# Nanobody replacements against an SOS cell division inhibitor

The target is the SOS cell division inhibitor of an unclassified Marinobacter, or possibly one domain of it.

Target sequence: MPLTLEKLDDLNDELRQALVAENWSGFSDLNSLIQPAVEGVMTSLRAGEVSPEAVQERLETLQSLCLEAQGGAERTREEARAALKDIQRNQQATRAYHNVQGGPAG

Starting nanobody, numbered sequentially along the chain: QVQLVEYGGGSVQAGGYLRLSCVASGSISIIVIMGWYRQAPGKERELVASITRGGTTRYADSVKGRFTISRDNAKNTVYLQMNSLKPEDTAVYYCAAVLGYDTDEEYWGQGTQVTVSS

Modelled complex:
Amino acid sequence: MPLTLEKLDDLNDELRQALVAENWSGFSDLNSLIQPAVEGVMTSLRAGEVSPEAVQERLETLQSLCLEAQGGAERTREEARAALKDIQRNQQATRAYHNVQGGPAG
Amino acid sequence: QVQLVEYGGGSVQAGGYLRLSCVASGSISIIVIMGWYRQAPGKERELVASITRGGTTRYADSVKGRFTISRDNAKNTVYLQMNSLKPEDTAVYYCAAVLGYDTDEEYWGQGTQVTVSS
């Protein structure tokens, strides 16, 4: 497993721990790490080092955690909303790579 | 410009225990993964245990149930509690750290000798 994917898995675990503990300031601190962690995984995807399926799975987990956090403190909710927009863009990009790798590019 | 220093190596009799620690210092960004590797004479370096910033651990099969890895994120320190030591655990133990999320920046310590006599 590439290090970028392992790092995203760890971020998901940290977000989950903060969510379960209702540690909204801790969740908010982690929000700033989402963009670099996703960019790292997308770099690995572009290099062919990870499958689109593995990336999509992690992005779906991340999305689920951020959606649940929207019920927390207002500041945490706003940061989670911004992260969700970025995740949704990368989910669409990941699906596009799957289509390109599965057939001739048109 | 990150420096890793291992502590706690030494000699012990089989069945004994040791506790290793490794302290990271310098211009440290976030350390996402810390771990311990070992290399015995004539063998390849192998992963012993690793722990992520969030606490997820991995262990080599040969040490499961005997070794425990932990970390203190505030001190940038990783520990390896080694119980029920065997002569085959004799090796140089190296600390390693992976920094950042969008790079594979990796740092290594100089190693500490662990010797287990029968």

Every structure and binding effect described here is computed, and none is measured.

## p.Ile33Val

Does the binder bind the target better with p.Ile33Val?

Result: Yes, it is predicted to, and this mutant becomes the reference, the design to beat.

Both side chains at this CDR1 position rest against target Glu6, but with the smaller valine the pose shifts. Binder Arg53 gains a salt bridge to target Asp10 and framework Tyr37 reaches target Leu3, while binder Thr52 and Gly54 lose hydrogen bonds to Asp10. Less bulk may let the binder settle more comfortably.

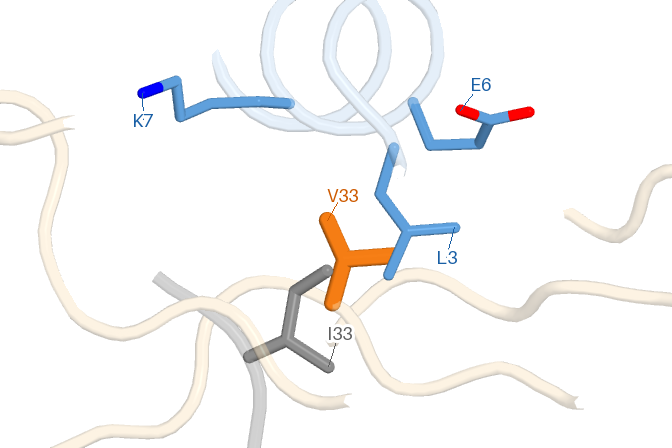
The p.Ile33Val site with target Leu3, Glu6 and Lys7, showing the old side chain in gray, the new in orange and target residues in blue. Each close-up shows one of several predicted models, with close polar atoms joined by dashes; the text follows the consensus of the predictions, so the two can differ.

## p.Val98Tyr + p.Asp102Glu + p.Asp104Asn

Would the binder bind better or worse after these CDR3 replacements?

Result: Worse, the prediction says, so the reference stays.

Binder Val98 sits against target Leu3 and Lys7, whereas neither aspartate holds a steady contact. The mutant cannot be placed reliably. Tyrosine may crowd the valine's spot, but the three effects cannot be separated.

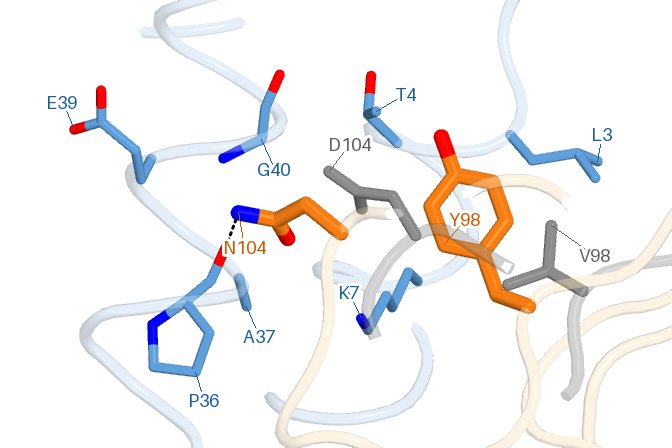
The p.Val98Tyr and p.Asp104Asn sites with target residues including Leu3, Lys7 and Pro36.

## p.Val32Arg + p.Gly54Glu + p.Thr103Val

Might this mutant be expected to bind more poorly?

Result: No, it should bind better, and all three replacements enter the reference.

In CDR1, Val32 simply lies against target Asp10. Arg32 adds a salt bridge to it and a hydrogen bond to the backbone of target Lys7. In CDR2, Glu54 reaches target Asp13 and Gln17, where glycine had no steady partner. CDR3 position 103 only grazes Lys7, before and after. Arginine suits this acidic patch, though the gain belongs to the trio.

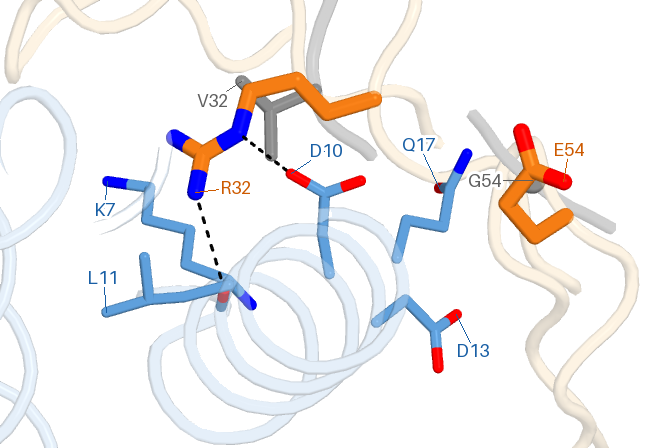
The p.Val32Arg and p.Gly54Glu sites with target Lys7, Asp10, Asp13 and Gln17.

## p.Arg32Asn + p.Glu54Gly + p.Tyr101Phe

Do these replacements improve binding?

Result: No, predicted binding is far worse, and the reference stands.

No dependable pose emerges. The binder gives up Arg32's charge, Glu54's reach and the hydroxyl of CDR3 Tyr101, a residue that hydrogen-bonds to target Glu14 and touches target Leu33. Any of these losses could matter.

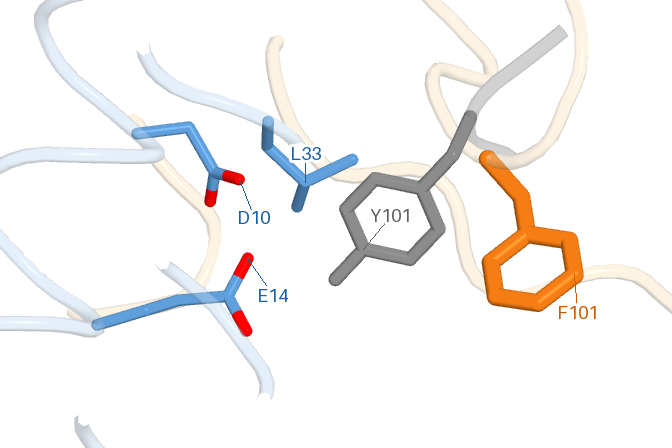
The p.Tyr101Phe mutant overlaid on the reference pose, with target Asp10, Glu14 and Leu33.

## p.Arg32Leu

Would binding be stronger or weaker after p.Arg32Leu?

Result: Much weaker in the model, so arginine stays.

Leucine can supply neither the salt bridge to target Asp10 nor the hydrogen bond to target Lys7's backbone, and the pose becomes uncertain. Valine served here earlier, so the charge appears valuable in this reference without being universally required.

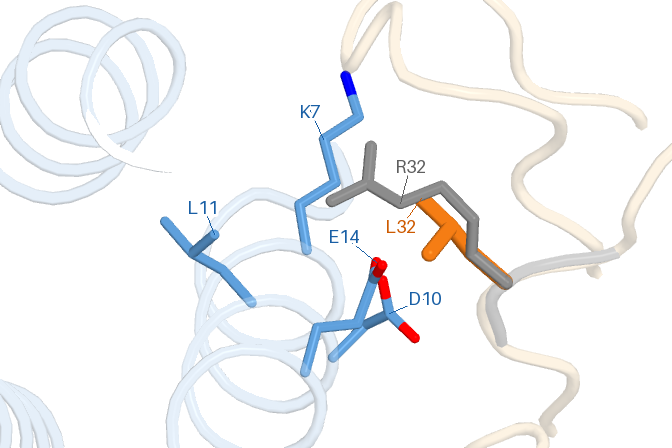
The p.Arg32Leu mutant overlaid on the reference pose, with target Lys7, Asp10 and Glu14.

## p.Tyr101Ala

Might p.Tyr101Ala be expected to weaken binding?

Result: Yes, far poorer binding is expected, and the reference is unchanged.

Alanine removes the ring that lies against target Glu14 and Leu33, along with the hydroxyl. No convincing complex is found, suggesting that this side chain helps anchor CDR3.

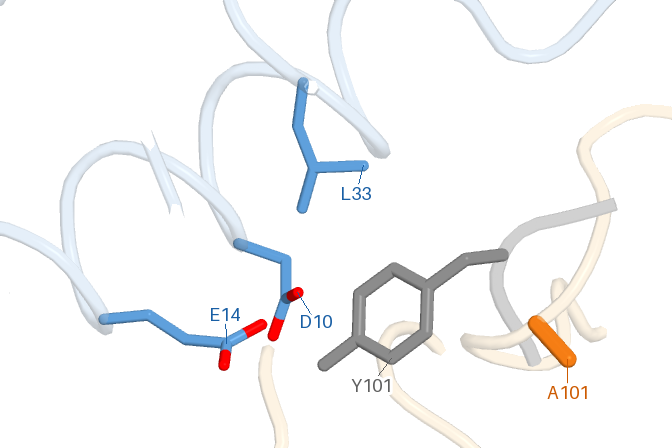
The p.Tyr101Ala mutant overlaid on the reference pose, with target Asp10, Glu14 and Leu33.

## p.Val33Tyr

Does the binder do better with p.Val33Tyr?

Result: No, it is predicted to bind far worse, so valine remains.

The mutant has no trustworthy pose. Since valine also beats isoleucine here, the space beside target Glu6 probably has little room for an aromatic ring.

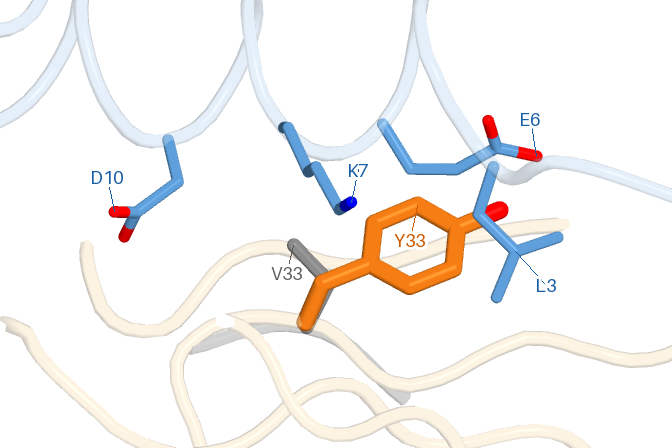
The p.Val33Tyr mutant overlaid on the reference pose, with target Leu3, Glu6, Lys7 and Asp10.

## p.Glu106Asp

Would the binder bind better or worse after p.Glu106Asp?

Result: Better, by prediction, and this becomes the reference.

The shorter CDR3 acid keeps both the salt bridge to target Lys7 and the contact with target Leu3. Binder Tyr101 leaves target Glu14 for Lys7, making a backbone hydrogen bond, while binder Arg32 gains a salt bridge to Glu14. The benefit may come from this rearrangement of neighbors.

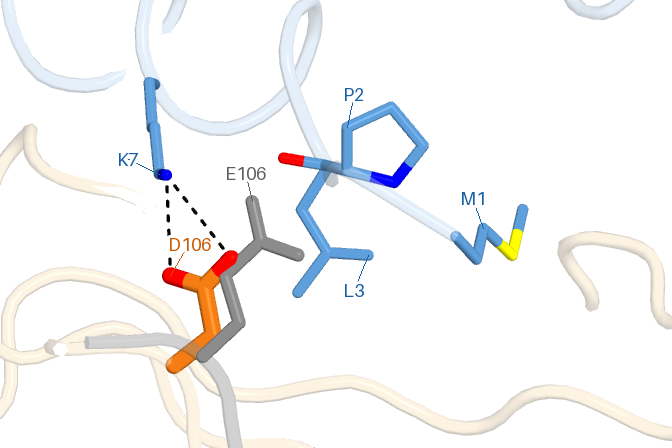
The p.Glu106Asp site with target Met1, Pro2, Leu3 and Lys7.

## p.Tyr101Leu

Might the p.Tyr101Leu mutant bind more poorly?

Result: Yes, much poorer binding is expected, and tyrosine is kept.

Binder Tyr101 now nestles against target Lys7 and Leu33 and hydrogen-bonds to target Asp10. Leucine offers a greasy surface without the ring or hydroxyl, and yields no reliable pose. Hydrophobicity alone seems insufficient.

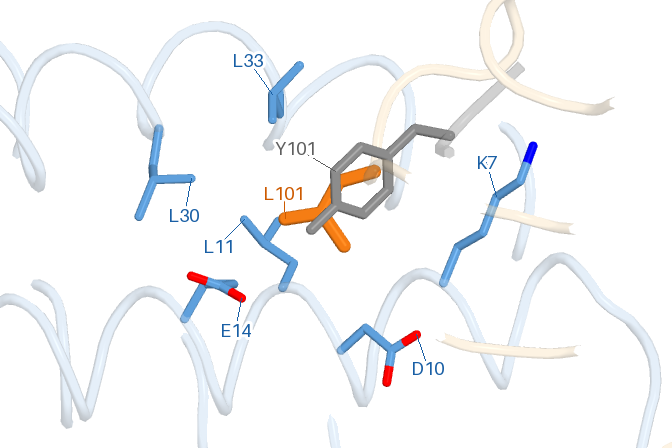
The p.Tyr101Leu site with target residues including Lys7, Asp10 and Leu33.

## p.Arg53Ser

Is binding better with p.Arg53Ser?

Result: No, the model makes it far worse, and the reference holds.

Arg53 in CDR2 forms a salt bridge with target Glu14. Serine is short and neutral, and the mutant's placement is unresolved, which suggests that the charge pair matters.

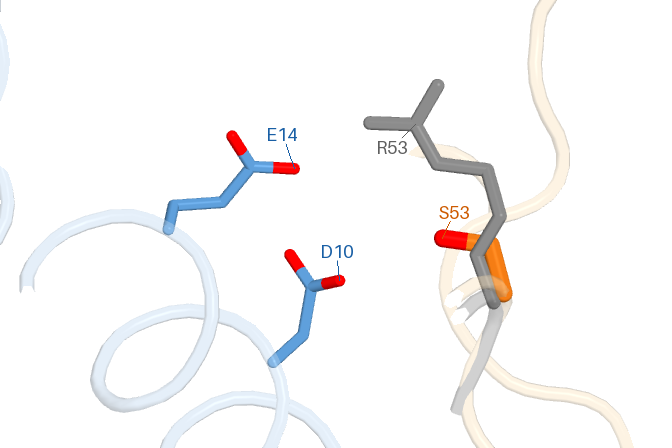
The p.Arg53Ser mutant overlaid on the reference pose, with target Asp10 and Glu14.

## p.Arg58Lys

Would p.Arg58Lys leave binding better or worse?

Result: Far worse in the prediction, so arginine stays.

The binder's CDR2 Arg58 leans on target Leu5 and forms a salt bridge with target Glu6. Lysine turns to target Asp9 and Glu57 instead, and both sit near the like charge of the target's own Arg58. Binder Tyr37 also loses its packing against Glu6, and binder Tyr101 its backbone bond to target Lys7. Positive charge alone is apparently not enough.

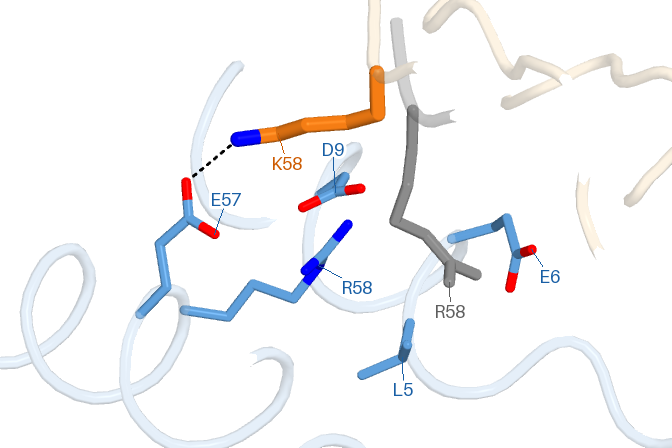
The p.Arg58Lys site with target Leu5, Glu6, Asp9, Glu57 and Arg58.

## p.Glu54Asn

Might p.Glu54Asn be expected to weaken binding?

Result: No, predicted binding is similar, and the reference keeps glutamate.

Asparagine retains the contacts with target Asp13 and Gln17 and adds a hydrogen bond to Asp13, so negative charge seems unnecessary here. Binder Arg58 also trades target Leu5 and Glu6 for Asp9 and Glu57, so that switch alone is unlikely to explain the lysine result.

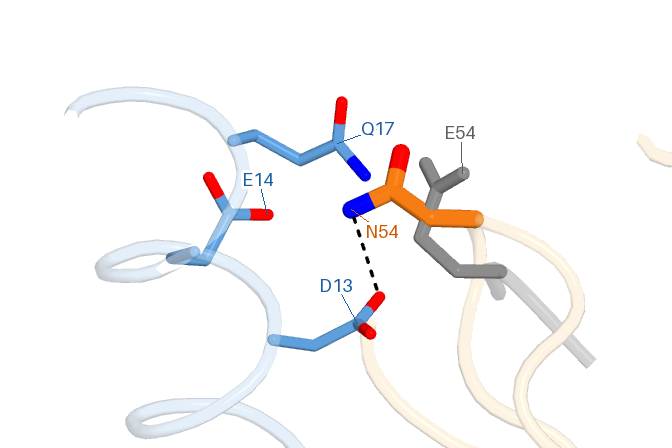
The p.Glu54Asn site with target Asp13, Glu14 and Gln17.

## p.Tyr101Asp

Does the binder bind better with p.Tyr101Asp?

Result: No, far worse binding is predicted, and the mutant is set aside.

No credible pose appears. Aspartate lacks the ring that meets target Lys7 and Leu33, and would bring negative charge near target Asp10. With alanine and leucine also faring badly, losing tyrosine is probably the main cost.

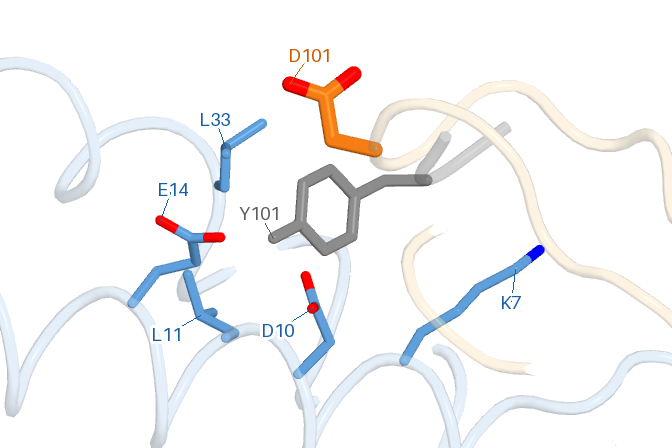
The p.Tyr101Asp mutant overlaid on the reference pose, with target Lys7, Asp10 and Leu33.

## p.Ser50Lys

Would binding be better or worse after p.Ser50Lys?

Result: Much worse, as modelled, so serine remains.

Ser50 in CDR2 only brushes target Glu6. Lysine forms salt bridges with Glu6 and target Asp10, but the pose shifts: binder Arg32 loses Asp10 and binder Val33 loses Glu6. The new charge pairs seem to displace a better arrangement.

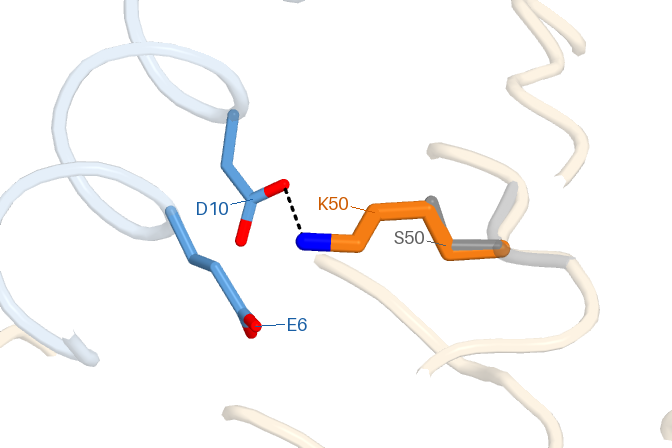
The p.Ser50Lys site with target Glu6 and Asp10, the reference overlaid on the mutant's pose.

## p.Arg58Asn + p.Val98Ile + p.Tyr101Val

Might this combination bind more poorly?

Result: Yes, far poorer binding is expected, and the reference stands.

The mutant cannot be positioned with confidence. It removes binder Arg58's salt bridge to target Glu6 and Tyr101's ring, both at positions sensitive to single replacements. Isoleucine's own effect beside target Leu3 and Lys7 remains unknown.

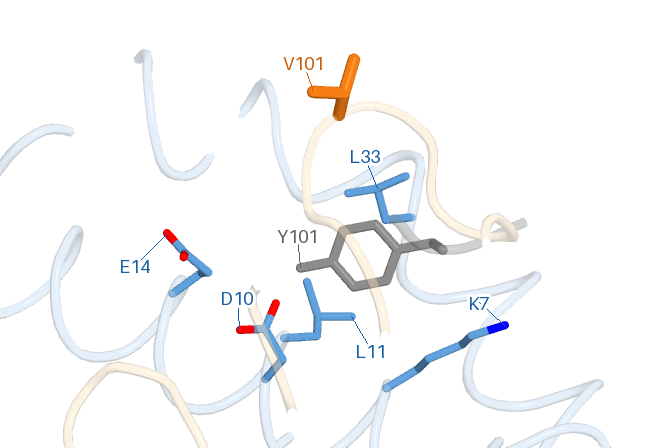
The mutant's p.Tyr101Val site overlaid on the reference pose, with target Lys7, Asp10 and Leu33.

## p.Ala96Asn + p.Gly100Asp + p.Asp106Tyr

Do these CDR3 replacements strengthen binding?

Result: No, computed binding is far worse, and none is kept.

In the reference, binder Ala96 and Gly100 skim target Leu3 and Lys7 respectively. The mutant adopts a different pose: Asn96 hydrogen-bonds to target Gln17, Tyr106 meets target Val20, and Asp100 has no steady partner. Losing Asp106's salt bridge to Lys7 may contribute, but is not tested alone.

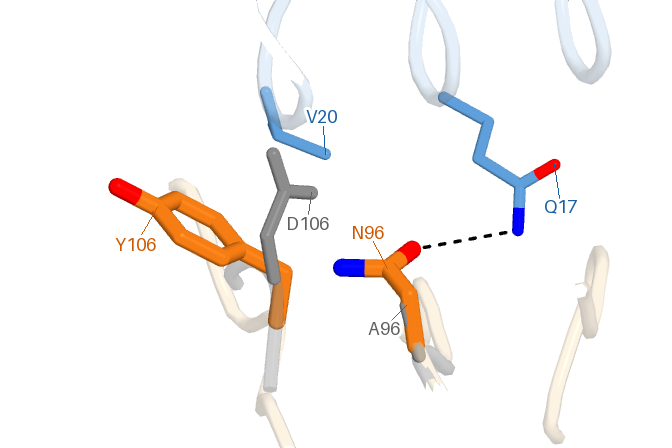
The p.Asp106Tyr and p.Ala96Asn sites with target Gln17 and Val20, the reference overlaid on the mutant's pose.

## p.Asp102Asn

Would the binder bind better or worse after p.Asp102Asn?

Result: Neither, predicted binding is about the same, and aspartate stays.

Asp102 in CDR3 makes a backbone hydrogen bond to target Lys7, which asparagine only grazes. Binder Tyr101 loses its backbone bond too. The contacts do not explain why this costs so little.

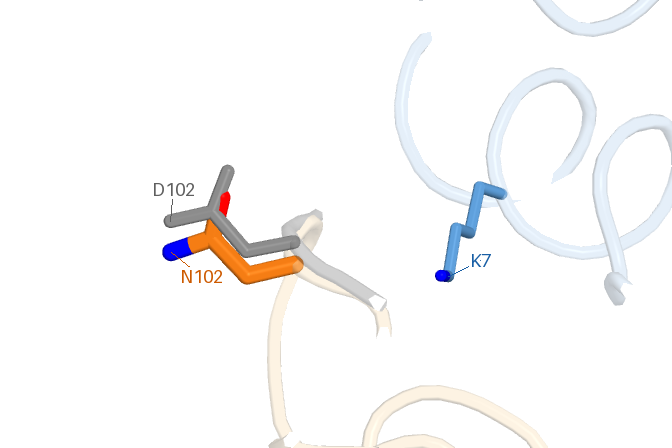
The p.Asp102Asn site with target Lys7.

## p.Thr52Arg + p.Ala96Met + p.Val103Glu

Might this mutant be expected to bind more poorly?

Result: Yes, it should bind far worse, leaving the reference in place.

Thr52 in CDR2 fits against target Asp9 and Asp13 and hydrogen-bonds to the latter, while binder Ala96 and Val103 make only glancing contact. No reliable pose results. Arginine may be too bulky despite its complementary charge, though any of the three could be responsible.

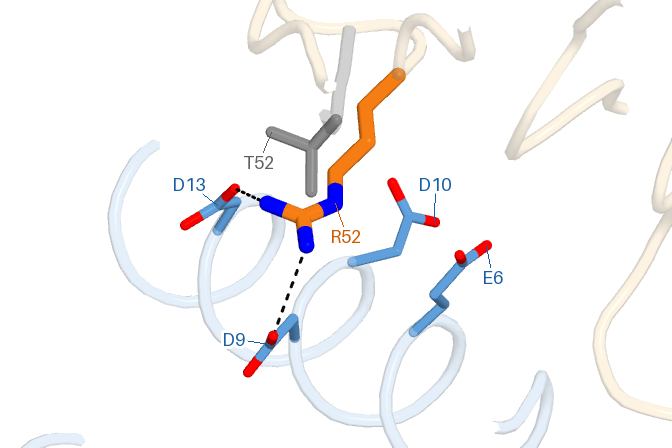
The p.Thr52Arg site with target Glu6, Asp9, Asp10 and Asp13.

## What the predictions favor

The best design carries p.Val32Arg + p.Ile33Val + p.Gly54Glu + p.Thr103Val + p.Glu106Asp. It is predicted to bind far better than the start, with a confidently modelled interface.

Final sequence: QVQLVEYGGGSVQAGGYLRLSCVASGSISIIRVMGWYRQAPGKERELVASITREGTTRYADSVKGRFTISRDNAKNTVYLQMNSLKPEDTAVYYCAAVLGYDVDEDYWGQGTQVTVSS

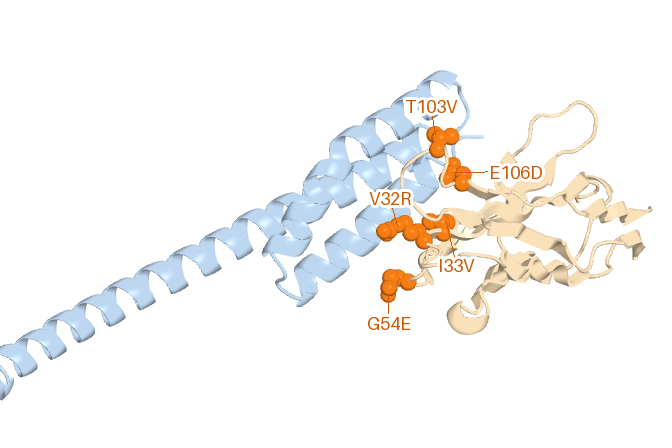
The final complex, with the target pale blue, the binder pale orange and side chains that differ from the start as orange spheres.

Against the acidic face of the target's first helix, the predictions favor arginines at binder positions 32, 53 and 58, pairing with target Asp10, Glu14 and Glu6. Binder Thr52 and Thr56 add hydrogen bonds to target Asp13. Around target Lys7, the predictions favor a short acid at binder position 106 and tyrosine at 101, which also reaches target Leu33 and Asp10. Binder Val98 and framework Tyr37 and Trp108 cover target Leu3.

Binder positions 33 and 50, beside target Glu6, do best with small side chains, while 54 and 102 tolerate asparagine in place of an acid. The predictions argue against removing Tyr101, exchanging the three arginines (even for lysine at 58), or adding a long charged side chain that displaces existing contacts.